Student: The target is the calponin-homology domain of mouse MICAL1: SAGTEELLHWCQEQTAGFPGVHVTDFSSSWADGLALCALVHHLQPGLLEPSELQGMGALEATTWALRVAEHELGITPVLSAQAVMAGSDPLGLIAYLSHFHSAFK

The starting binder is an antibody Fv: VH: QVQLVQSGAEVKKPGASVKVSCKASGYTFTNYFMHWVRQAPGQGLEWMGRIIPKNGNTKYAPRLQDRVTMTRDTSTSTVYMELSSLRSEDTAVYYCARYNYPRGLDYWGQGTTVTVSS VL: DVVMTQSPLSLPVTLGQPASISCKSSQSLEFFPGIFLLHWFQQRPGQSPRRLIYKVSKRASGVPDRFSGSGSGTDFTLKISRVEAEDVGVYYCMQEIQLPYTFGQGTRLEIK

Predicted complex (target, then binder):
Amino acid sequence: SAGTEELLHWCQEQTAGFPGVHVTDFSSSWADGLALCALVHHLQPGLLEPSELQGMGALEATTWALRVAEHELGITPVLSAQAVMAGSDPLGLIAYLSHFHSAFK
Amino acid sequence: QVQLVQSGAEVKKPGASVKVSCKASGYTFTNYFMHWVRQAPGQGLEWMGRIIPKNGNTKYAPRLQDRVTMTRDTSTSTVYMELSSLRSEDTAVYYCARYNYPRGLDYWGQGTTVTVSS
Amino acid sequence: DVVMTQSPLSLPVTLGQPASISCKSSQSLEFFPGIFLLHWFQQRPGQSPRRLIYKVSKRASGVPDRFSGSGSGTDFTLKISRVEAEDVGVYYCMQEIQLPYTFGQGTRLEIK
């Protein structure tokens, strides 16, 4: 739980200021895909320009972020885009996000 | 304005190593990947690999994996590519290029000619 | 590896006439529905390559509108509607769907 709180704070720092993004948990605040896109963009702005997300719904934005992270950063998804959107696997999301933390802390 | 300025031409003997530098300016160095592409005389373009300046992670073309090393120095905004065990077929112009996913390689260095001859 | 095959490899063109360059990939370049990771580069004599077209049909900044790209799946085309003297050089397609990224062999455009 101390490590989980550290991860949450790190995610909040990395996504701060991105429009429409307010990370508060490892479930509902990630459901529209914007927080995940914001994380990838902040860590590597050259990977995910906000203009590329125009017209994308939650499923598309979430899927795009998962695929870009896997393809370009080598971070393999451990949960589906549907599970991210539903907030149904917060432990899987924590595991997934911890890979970003380890790669970029 | 984005600029990628590479080190000067090199002449090497077979078996030696060469290290080419690429200094970035005009943008935040750690925000974009850097790729290396080479071009043998009269030939096409061959992707060599890329480095993530923020964390130093690399991926190399399998054909070169055993001989290429890419590094960076964030304090000088410089990427380095080192190719070891040089052969005559490594004679080429070596380019660094900034990566802007998914829009390809948007800015290229001026190129560094490496000549490998006995 | 994804093999990129360009044709023709040599393209002599009369000044002011159109030019067309084909690029075929050994597998689909579709990353997302309707989005193909295929880019075109121009290399003028003695210069570094420069990006012309990205994602099949999007012109890079500063590229004249006489350049256009089209295609889908495995078949892509670069067109120049009216060739000018400054267009002399070698044109390369590049795939970005999987590592290692690969280029076509190049098409040398010359004014005849």
């Amino acid at each position: 739980s101390a490590g989980t709180e550290e991860l949450l704070h790190w995610c909040q720092e990395q996504t701060a200021g991105f429009p429409g993004v307010h990370v508060t948990d490892f479930s509902s605040s990630w459901a529209d895909g914007l927080a995940l896109c914001a994380l990838v963009h902040h860590l590597q702005p050259g990977l995910l320009e906000p203009s590329e997300l125009q017209g994308m719904g939650a499923l598309e934005a979430t899927t795009w972020a998962l695929r870009v992270a896997e393809h370009e950063l080598g971070i393999t998804p451990v949960l589906s885009a549907q599970a991210v959107m539903a907030g149904s696997d917060p432990l899987g999301l924590i595991a997934y996000l911890s890979h970003f933390h380890s790669a970029f802390k | 304005q984005v600029q990628l300025v590479q080190s000067g031409a090199e002449v090497k003997k077979p078996g030696a190593s060469v290290k080419v530098s690429c200094k970035a300016s005009g943008y935040t160095f750690t925000n974009y990947f850097m790729h290396w592409v080479r071009q043998a005389p009269g030939q096409g373009l061959e992707w060599m690999g890329r480095i993530i300046p923020k964390n130093g992670n690399t991926k190399y073309a399998p054909r070169l994996q055993d001989r290429v090393t890419m590094t960076r120095d964030t304090s000088t905004s410089t990427v380095y590519m080192e190719l070891s065990s040089l052969r005559s077929e490594d004679t080429a112009v070596y380019y660094c290029a900034r990566y802007n996913y998914p829009r390809g390689l948007d800015y290229w260095g001026q190129g560094t000619t490496v000549t490998v001859s006995s | 590896d994804v093999v990129m095959t360009q044709s023709p490899l040599s393209l002599p063109v009369t000044l002011g006439q159109p030019a067309s360059i084909s690029c075929k990939s050994s597998q689909s370049l579709e990353f997302f529905p309707g989005i193909f990771l295929l880019h075109w580069f121009q290399q003028r004599p003695g210069q570094s390559p420069r990006r012309l077209i990205y994602k099949v049909s999007k012109r890079a900044s500063g590229v004249p509108d006489r350049f256009s790209g089209s295609g889908s799946g495995t078949d892509f085309t670069l067109k120049i509607s009216r060739v000018e003297a400054e267009d002399v050089g070698v044109y390369y397609c590049m795939q970005e769907i999987q590592l290692p990224y690969t280029f076509g062999q190049g098409t040398r455009l010359e004014i005849k």

How does it sit?

Tutor: Every structure and binding effect here is computed, not measured in a laboratory. HC and LC mark the binder's heavy and light chains, unprefixed residues are the target's, and numbering runs sequentially along each chain.

The HC loops cover the stretch from Gln44 to Leu47 and reach Glu52, Glu72 and Phe104. The first LC loop lies against the helix carrying Trp64, Arg67, Val68 and His71. This design is our initial baseline.

Student: HC Asn31 rests on Pro45 and shares a backbone hydrogen bond with Gly46. Would binding be better or worse after swapping it to Leu?

Tutor: Far worse, the prediction says. No reliable pose emerges, so contacts cannot explain it. Perhaps this spot suits a small polar side chain.

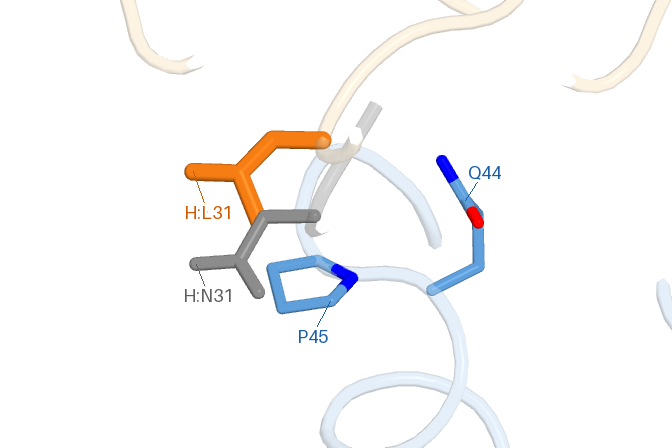
HC Asn31 to Leu, old side chain gray and new orange, with target Gln44 and Pro45 in blue. These views use one predicted model apiece and draw its polar contacts as dashes; the description keeps to bonds found in a majority of the models.

Student: HC Phe33 touches Gln44, Leu47, Glu72 and Leu73. Claim: swapping it to Tyr improves predicted binding. Agree or disagree?

Tutor: Disagree; it comes out far worse, with no trustworthy pose. The added hydroxyl may not fit among those neighbours.

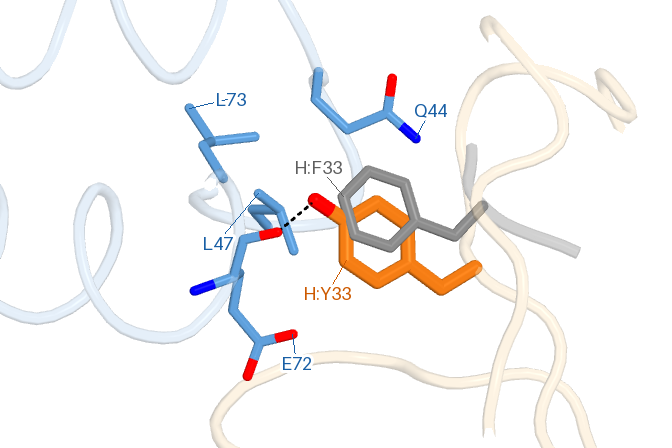
HC Phe33 to Tyr, with target Gln44, Leu47, Glu72 and Leu73.

Student: HC Asn100 only grazes Gly46 and Glu49. Is the Arg mutant an improvement or a regression?

Tutor: A large predicted improvement, and it becomes the baseline. Arg lies against Glu49 and forms a salt bridge with it, while HC Lys54 loses its hydrogen bond to the Leu43 backbone. The longer reach and positive charge plausibly help, at least in this setting.

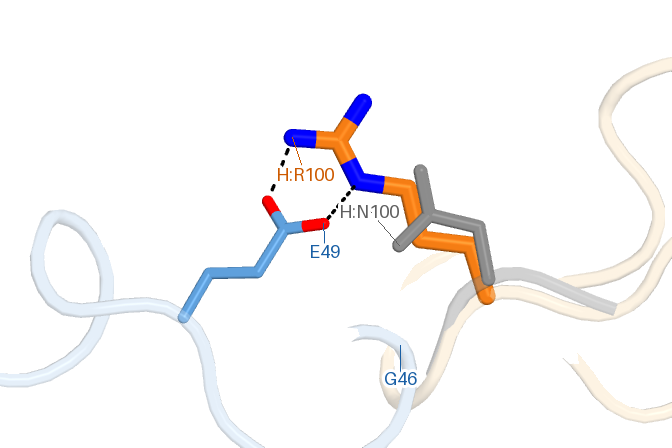
HC Asn100 to Arg, with target Gly46 and Glu49.

Student: HC Arg103 has a salt bridge to Glu52. Suppose it becomes Lys. What happens?

Tutor: Binding is expected to weaken. Lys keeps the bridge, but HC Pro102 loses contact with Glu52. Arg's shape may therefore matter beyond its charge.

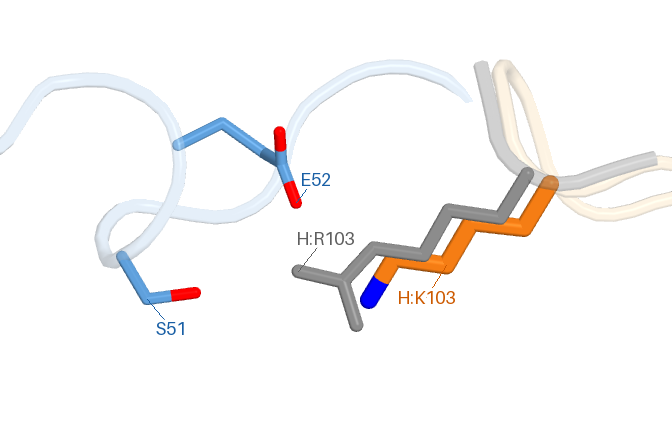
HC Arg103 to Lys, with target Ser51 and Glu52.

Student: HC Tyr101 meets Leu47, Val68 and Glu72, and its backbone bonds to Gly46. Would the Phe mutant bind better or worse?

Tutor: Better, as modelled, so this swap joins the baseline. Phe keeps those contacts and adds Trp64 and His71, though HC Arg100 retains only its salt bridge to Glu49. Shedding the hydroxyl probably lets the ring settle into this largely nonpolar patch.

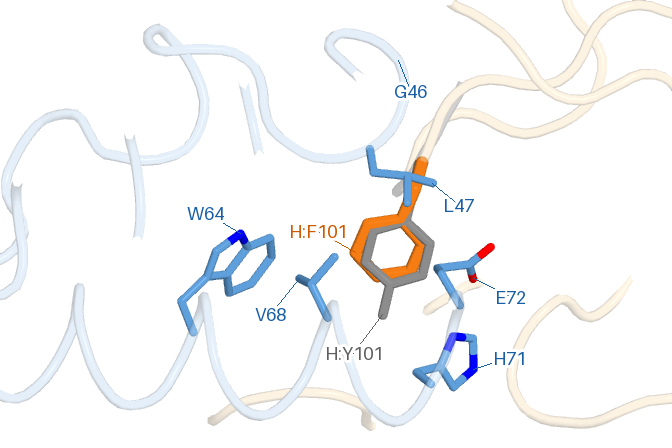
HC Tyr101 to Phe, with target Gly46, Leu47, Trp64, Val68, His71 and Glu72.

Student: HC Thr30 hydrogen-bonds to Gln44 through its backbone. Does Lys there strengthen the hold?

Tutor: No, predicted binding stays roughly where it is. The bond persists, presumably because it needs no particular side chain.

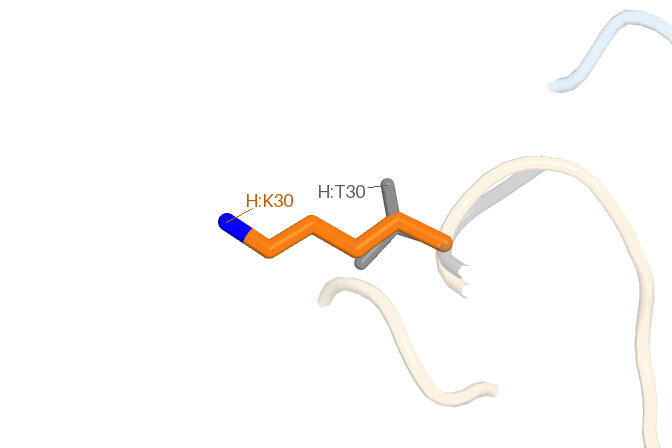
HC Thr30 to Lys, with no target residue near enough to show.

Student: HC Lys54 leans on Phe104. Would binding be better or worse with Arg?

Tutor: Neither; the prediction is similar. Arg keeps that contact and hydrogen-bonds to the backbones of His42 and Leu43. Those bonds may merely replace ones to water.

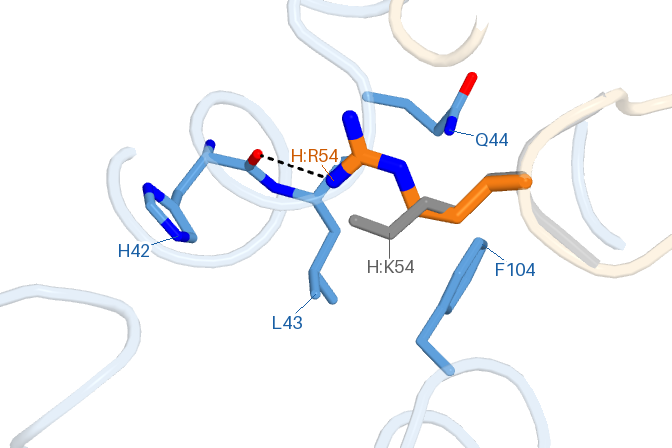
HC Lys54 to Arg, with target His42, Leu43, Gln44 and Phe104.

Student: HC Arg100 pairs with Glu49. Claim: the Asp mutant is predicted to beat the baseline. Agree or disagree?

Tutor: Disagree; computed binding is worse. Asp just brushes Gly46. HC Phe101 loses Trp64 and His71, and HC Pro102 loses Glu52, although HC Lys54 regains its Leu43 bond. Repulsion from Glu49 may unsettle the loop.

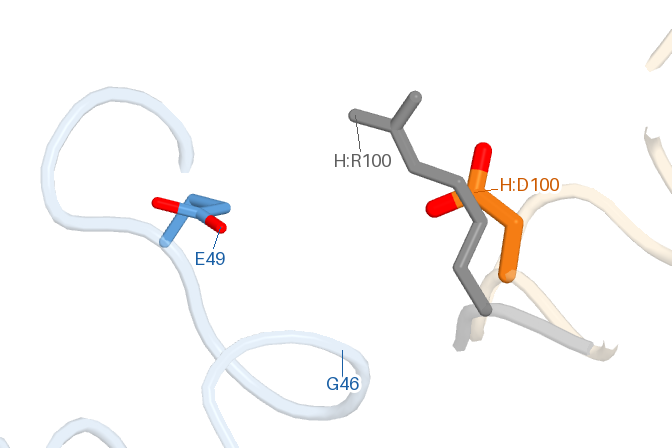
HC Arg100 to Asp, with target Gly46 and Glu49.

Student: LC Phe31 sits against Trp64, Arg67, Val68 and His71, with its backbone bonded to Arg67. Is Trp an improvement or a regression?

Tutor: Neither; it is predicted to perform on par. Trp makes the same contacts, suggesting that Phe already covers the useful surface.

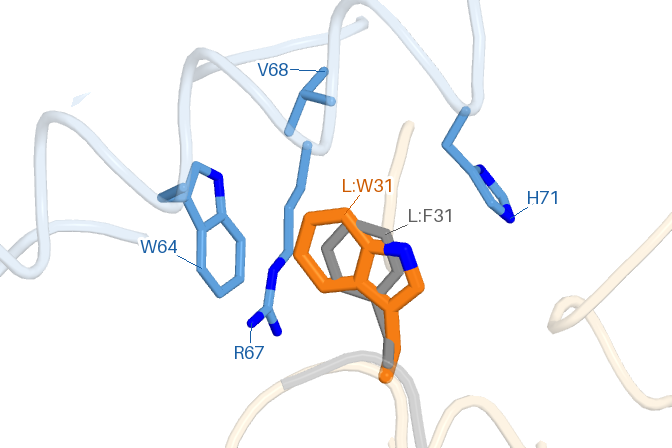
LC Phe31 to Trp, with target Trp64, Arg67, Val68 and His71.

Student: In the baseline, LC Tyr101 scarcely reaches His71 and Glu72. Suppose it becomes Arg. What happens?

Tutor: Probably little change, by the prediction. Arg gains a salt bridge with Glu72, but the cost of pulling charges out of water may cancel the benefit.

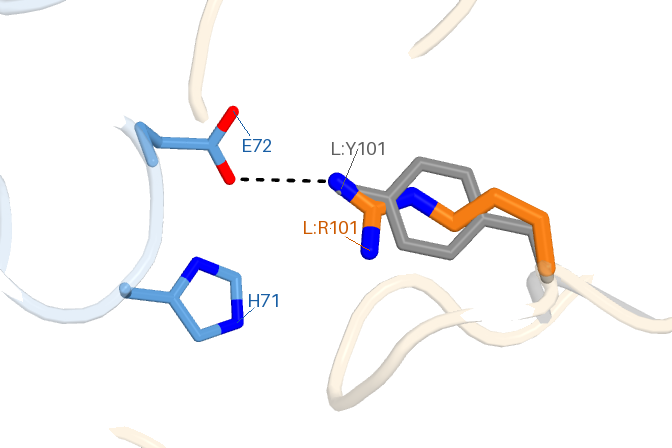
LC Tyr101 to Arg, with target His71 and Glu72.

Student: LC Glu96 bonds to His71 through its backbone and sits near Glu72, another negative charge. Would the Thr mutant bind better or worse?

Tutor: About the same, as computed. The bond stays and the like-charge pairing goes, but HC Phe101 loses His71. The repulsion may be mild to begin with.

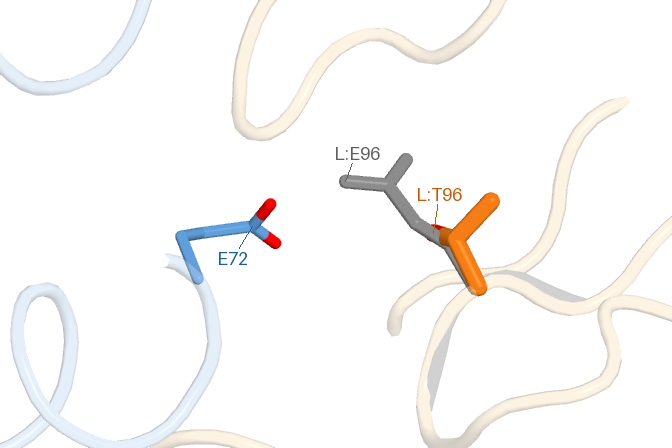
LC Glu96 to Thr, with target Glu72.

Student: Does returning HC Arg100, the partner of Glu49, to Asn strengthen the hold?

Tutor: No, modelled binding stays about level, and the baseline keeps Arg. Asn only skims Gly46, the bridge disappears, and HC Phe101 loses His71. The contacts don't explain why this costs so little, given Arg's earlier large gain. Possibly HC Phe101 makes the bridge dispensable.

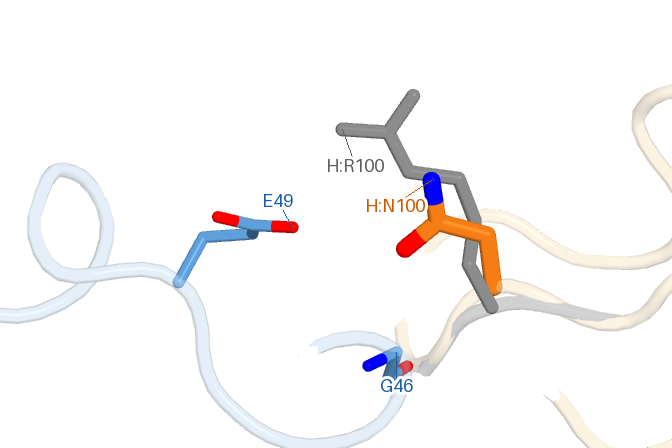
HC Arg100 to Asn, with target Gly46 and Glu49.

Student: Back to HC Phe33, amid Gln44, Leu47, Glu72 and Leu73. Better or worse after a swap to Val?

Tutor: Neither; expected binding is similar. Val touches only Leu47, but HC Asn55 picks up Phe104 and HC Tyr99 picks up Leu47. Neighbours seem able to compensate for a smaller residue, whereas Tyr may overfill the site.

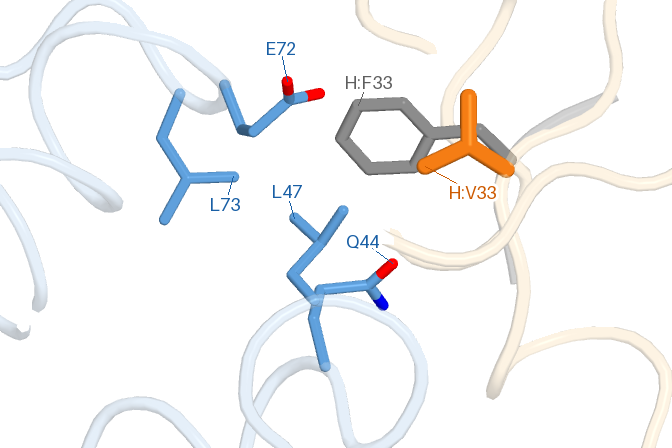
HC Phe33 to Val, with target Gln44, Leu47, Glu72 and Leu73.

Student: The LC Ile97 backbone bonds to His71. Claim: Val there improves predicted binding. Agree or disagree?

Tutor: Disagree; it comes out about equal. The bond remains, and the lost methyl group apparently contributes little.

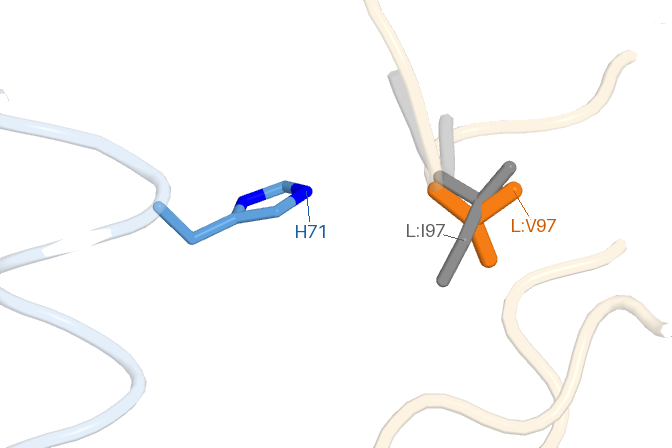
LC Ile97 to Val, with target His71.

Student: LC Tyr101 is at the fringe of His71 and Glu72. Is Phe an improvement or a regression?

Tutor: Neither, in the prediction. Phe has no lasting target contact, while HC Arg100 lies against Glu49 again. The hydroxyl seems unnecessary in this baseline.

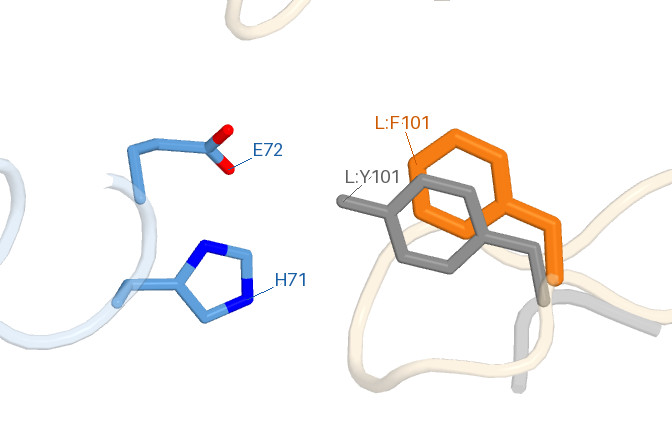
LC Tyr101 to Phe, with target His71 and Glu72.

Student: Suppose LC Phe31, on Trp64, Arg67, Val68 and His71, becomes Ala. What happens?

Tutor: Predicted binding weakens. Ala keeps only the backbone bond to Arg67. LC Phe32 also loses Glu60 and Thr63, and HC Phe101 loses His71. A ring here, whether Phe or Trp, probably both covers the helix and steadies its neighbours.

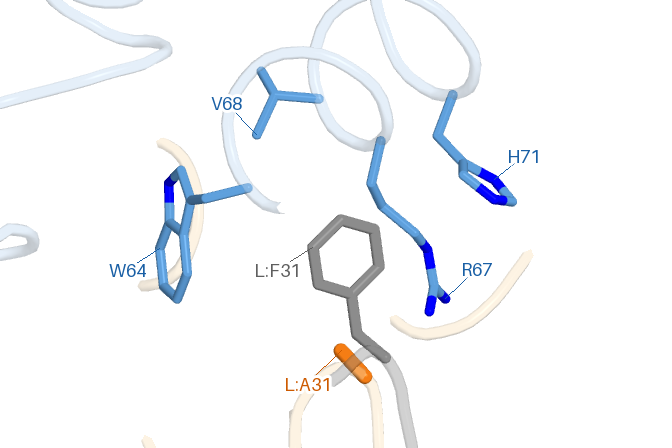
LC Phe31 to Ala, with target Trp64, Arg67, Val68 and His71.

Student: Take LC Glu96 again, bonded to His71 and near Glu72. Would the Leu mutant bind better or worse?

Tutor: Neither; it is modelled as about the same. As with Thr, the backbone bond survives, the charge goes, and HC Phe101 loses His71. Side-chain identity appears to matter little here.

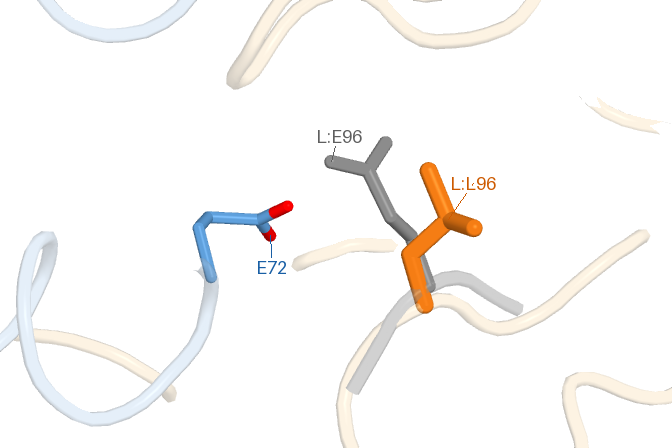
LC Glu96 to Leu, with target Glu72.

Student: HC Asn31 contacts Pro45 and the Gly46 backbone. Does Ser strengthen the hold?

Tutor: No, computed binding hardly moves. Ser preserves both interactions, consistent with a preference for small polar residues over the greasier Leu.

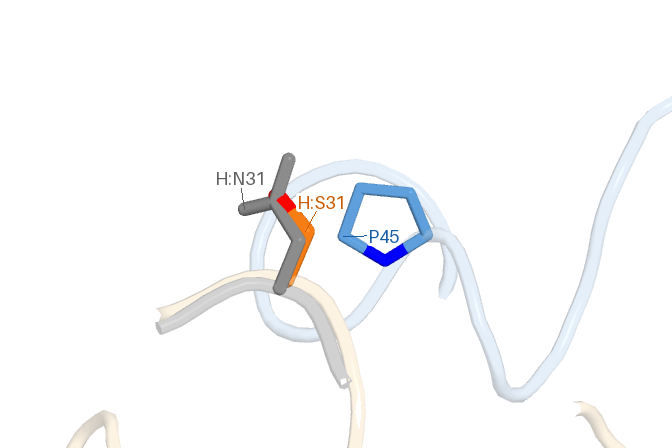
HC Asn31 to Ser, with target Pro45.

Student: Which design is best overall?

Tutor: The one carrying HC Asn100 to Arg and HC Tyr101 to Phe. It is predicted to bind far better than the start, with a confidently modelled interface: VH: QVQLVQSGAEVKKPGASVKVSCKASGYTFTNYFMHWVRQAPGQGLEWMGRIIPKNGNTKYAPRLQDRVTMTRDTSTSTVYMELSSLRSEDTAVYYCARYRFPRGLDYWGQGTTVTVSS VL: DVVMTQSPLSLPVTLGQPASISCKSSQSLEFFPGIFLLHWFQQRPGQSPRRLIYKVSKRASGVPDRFSGSGSGTDFTLKISRVEAEDVGVYYCMQEIQLPYTFGQGTRLEIK

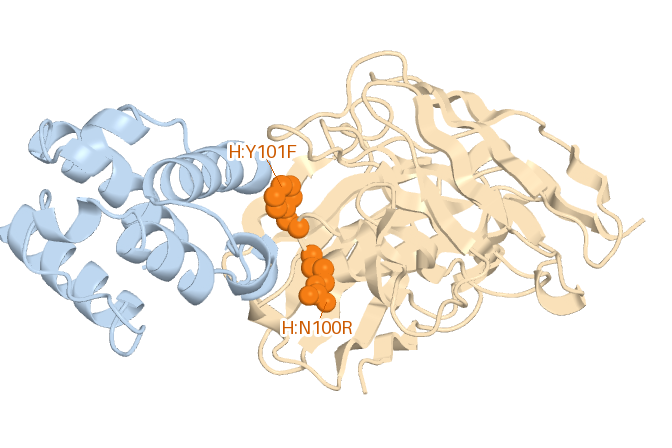
The final complex, target pale blue and binder pale orange, with HC Arg100 and HC Phe101 as orange spheres.

Student: So what does this target want from a binder?

Tutor: The predictions favor aromatic rings against the helix bearing Trp64, Val68 and His71: Phe over Tyr at HC 101, and Phe or Trp at LC 31. They favor Arg over Lys at HC 103, facing Glu52. Arg also suits HC 100, facing Glu49, although Asn does about as well once HC Phe101 is present. Near Pro45 and Leu47, they favor small polar Asn or Ser at HC 31 and nonpolar Phe or Val at HC 33.

They argue against Leu at HC 31, Tyr at HC 33, Asp at HC 100 and Ala at LC 31. Extra polar bonds at HC 54 or LC 101 bring no clear predicted gain, so a new contact alone is poor evidence of a better design.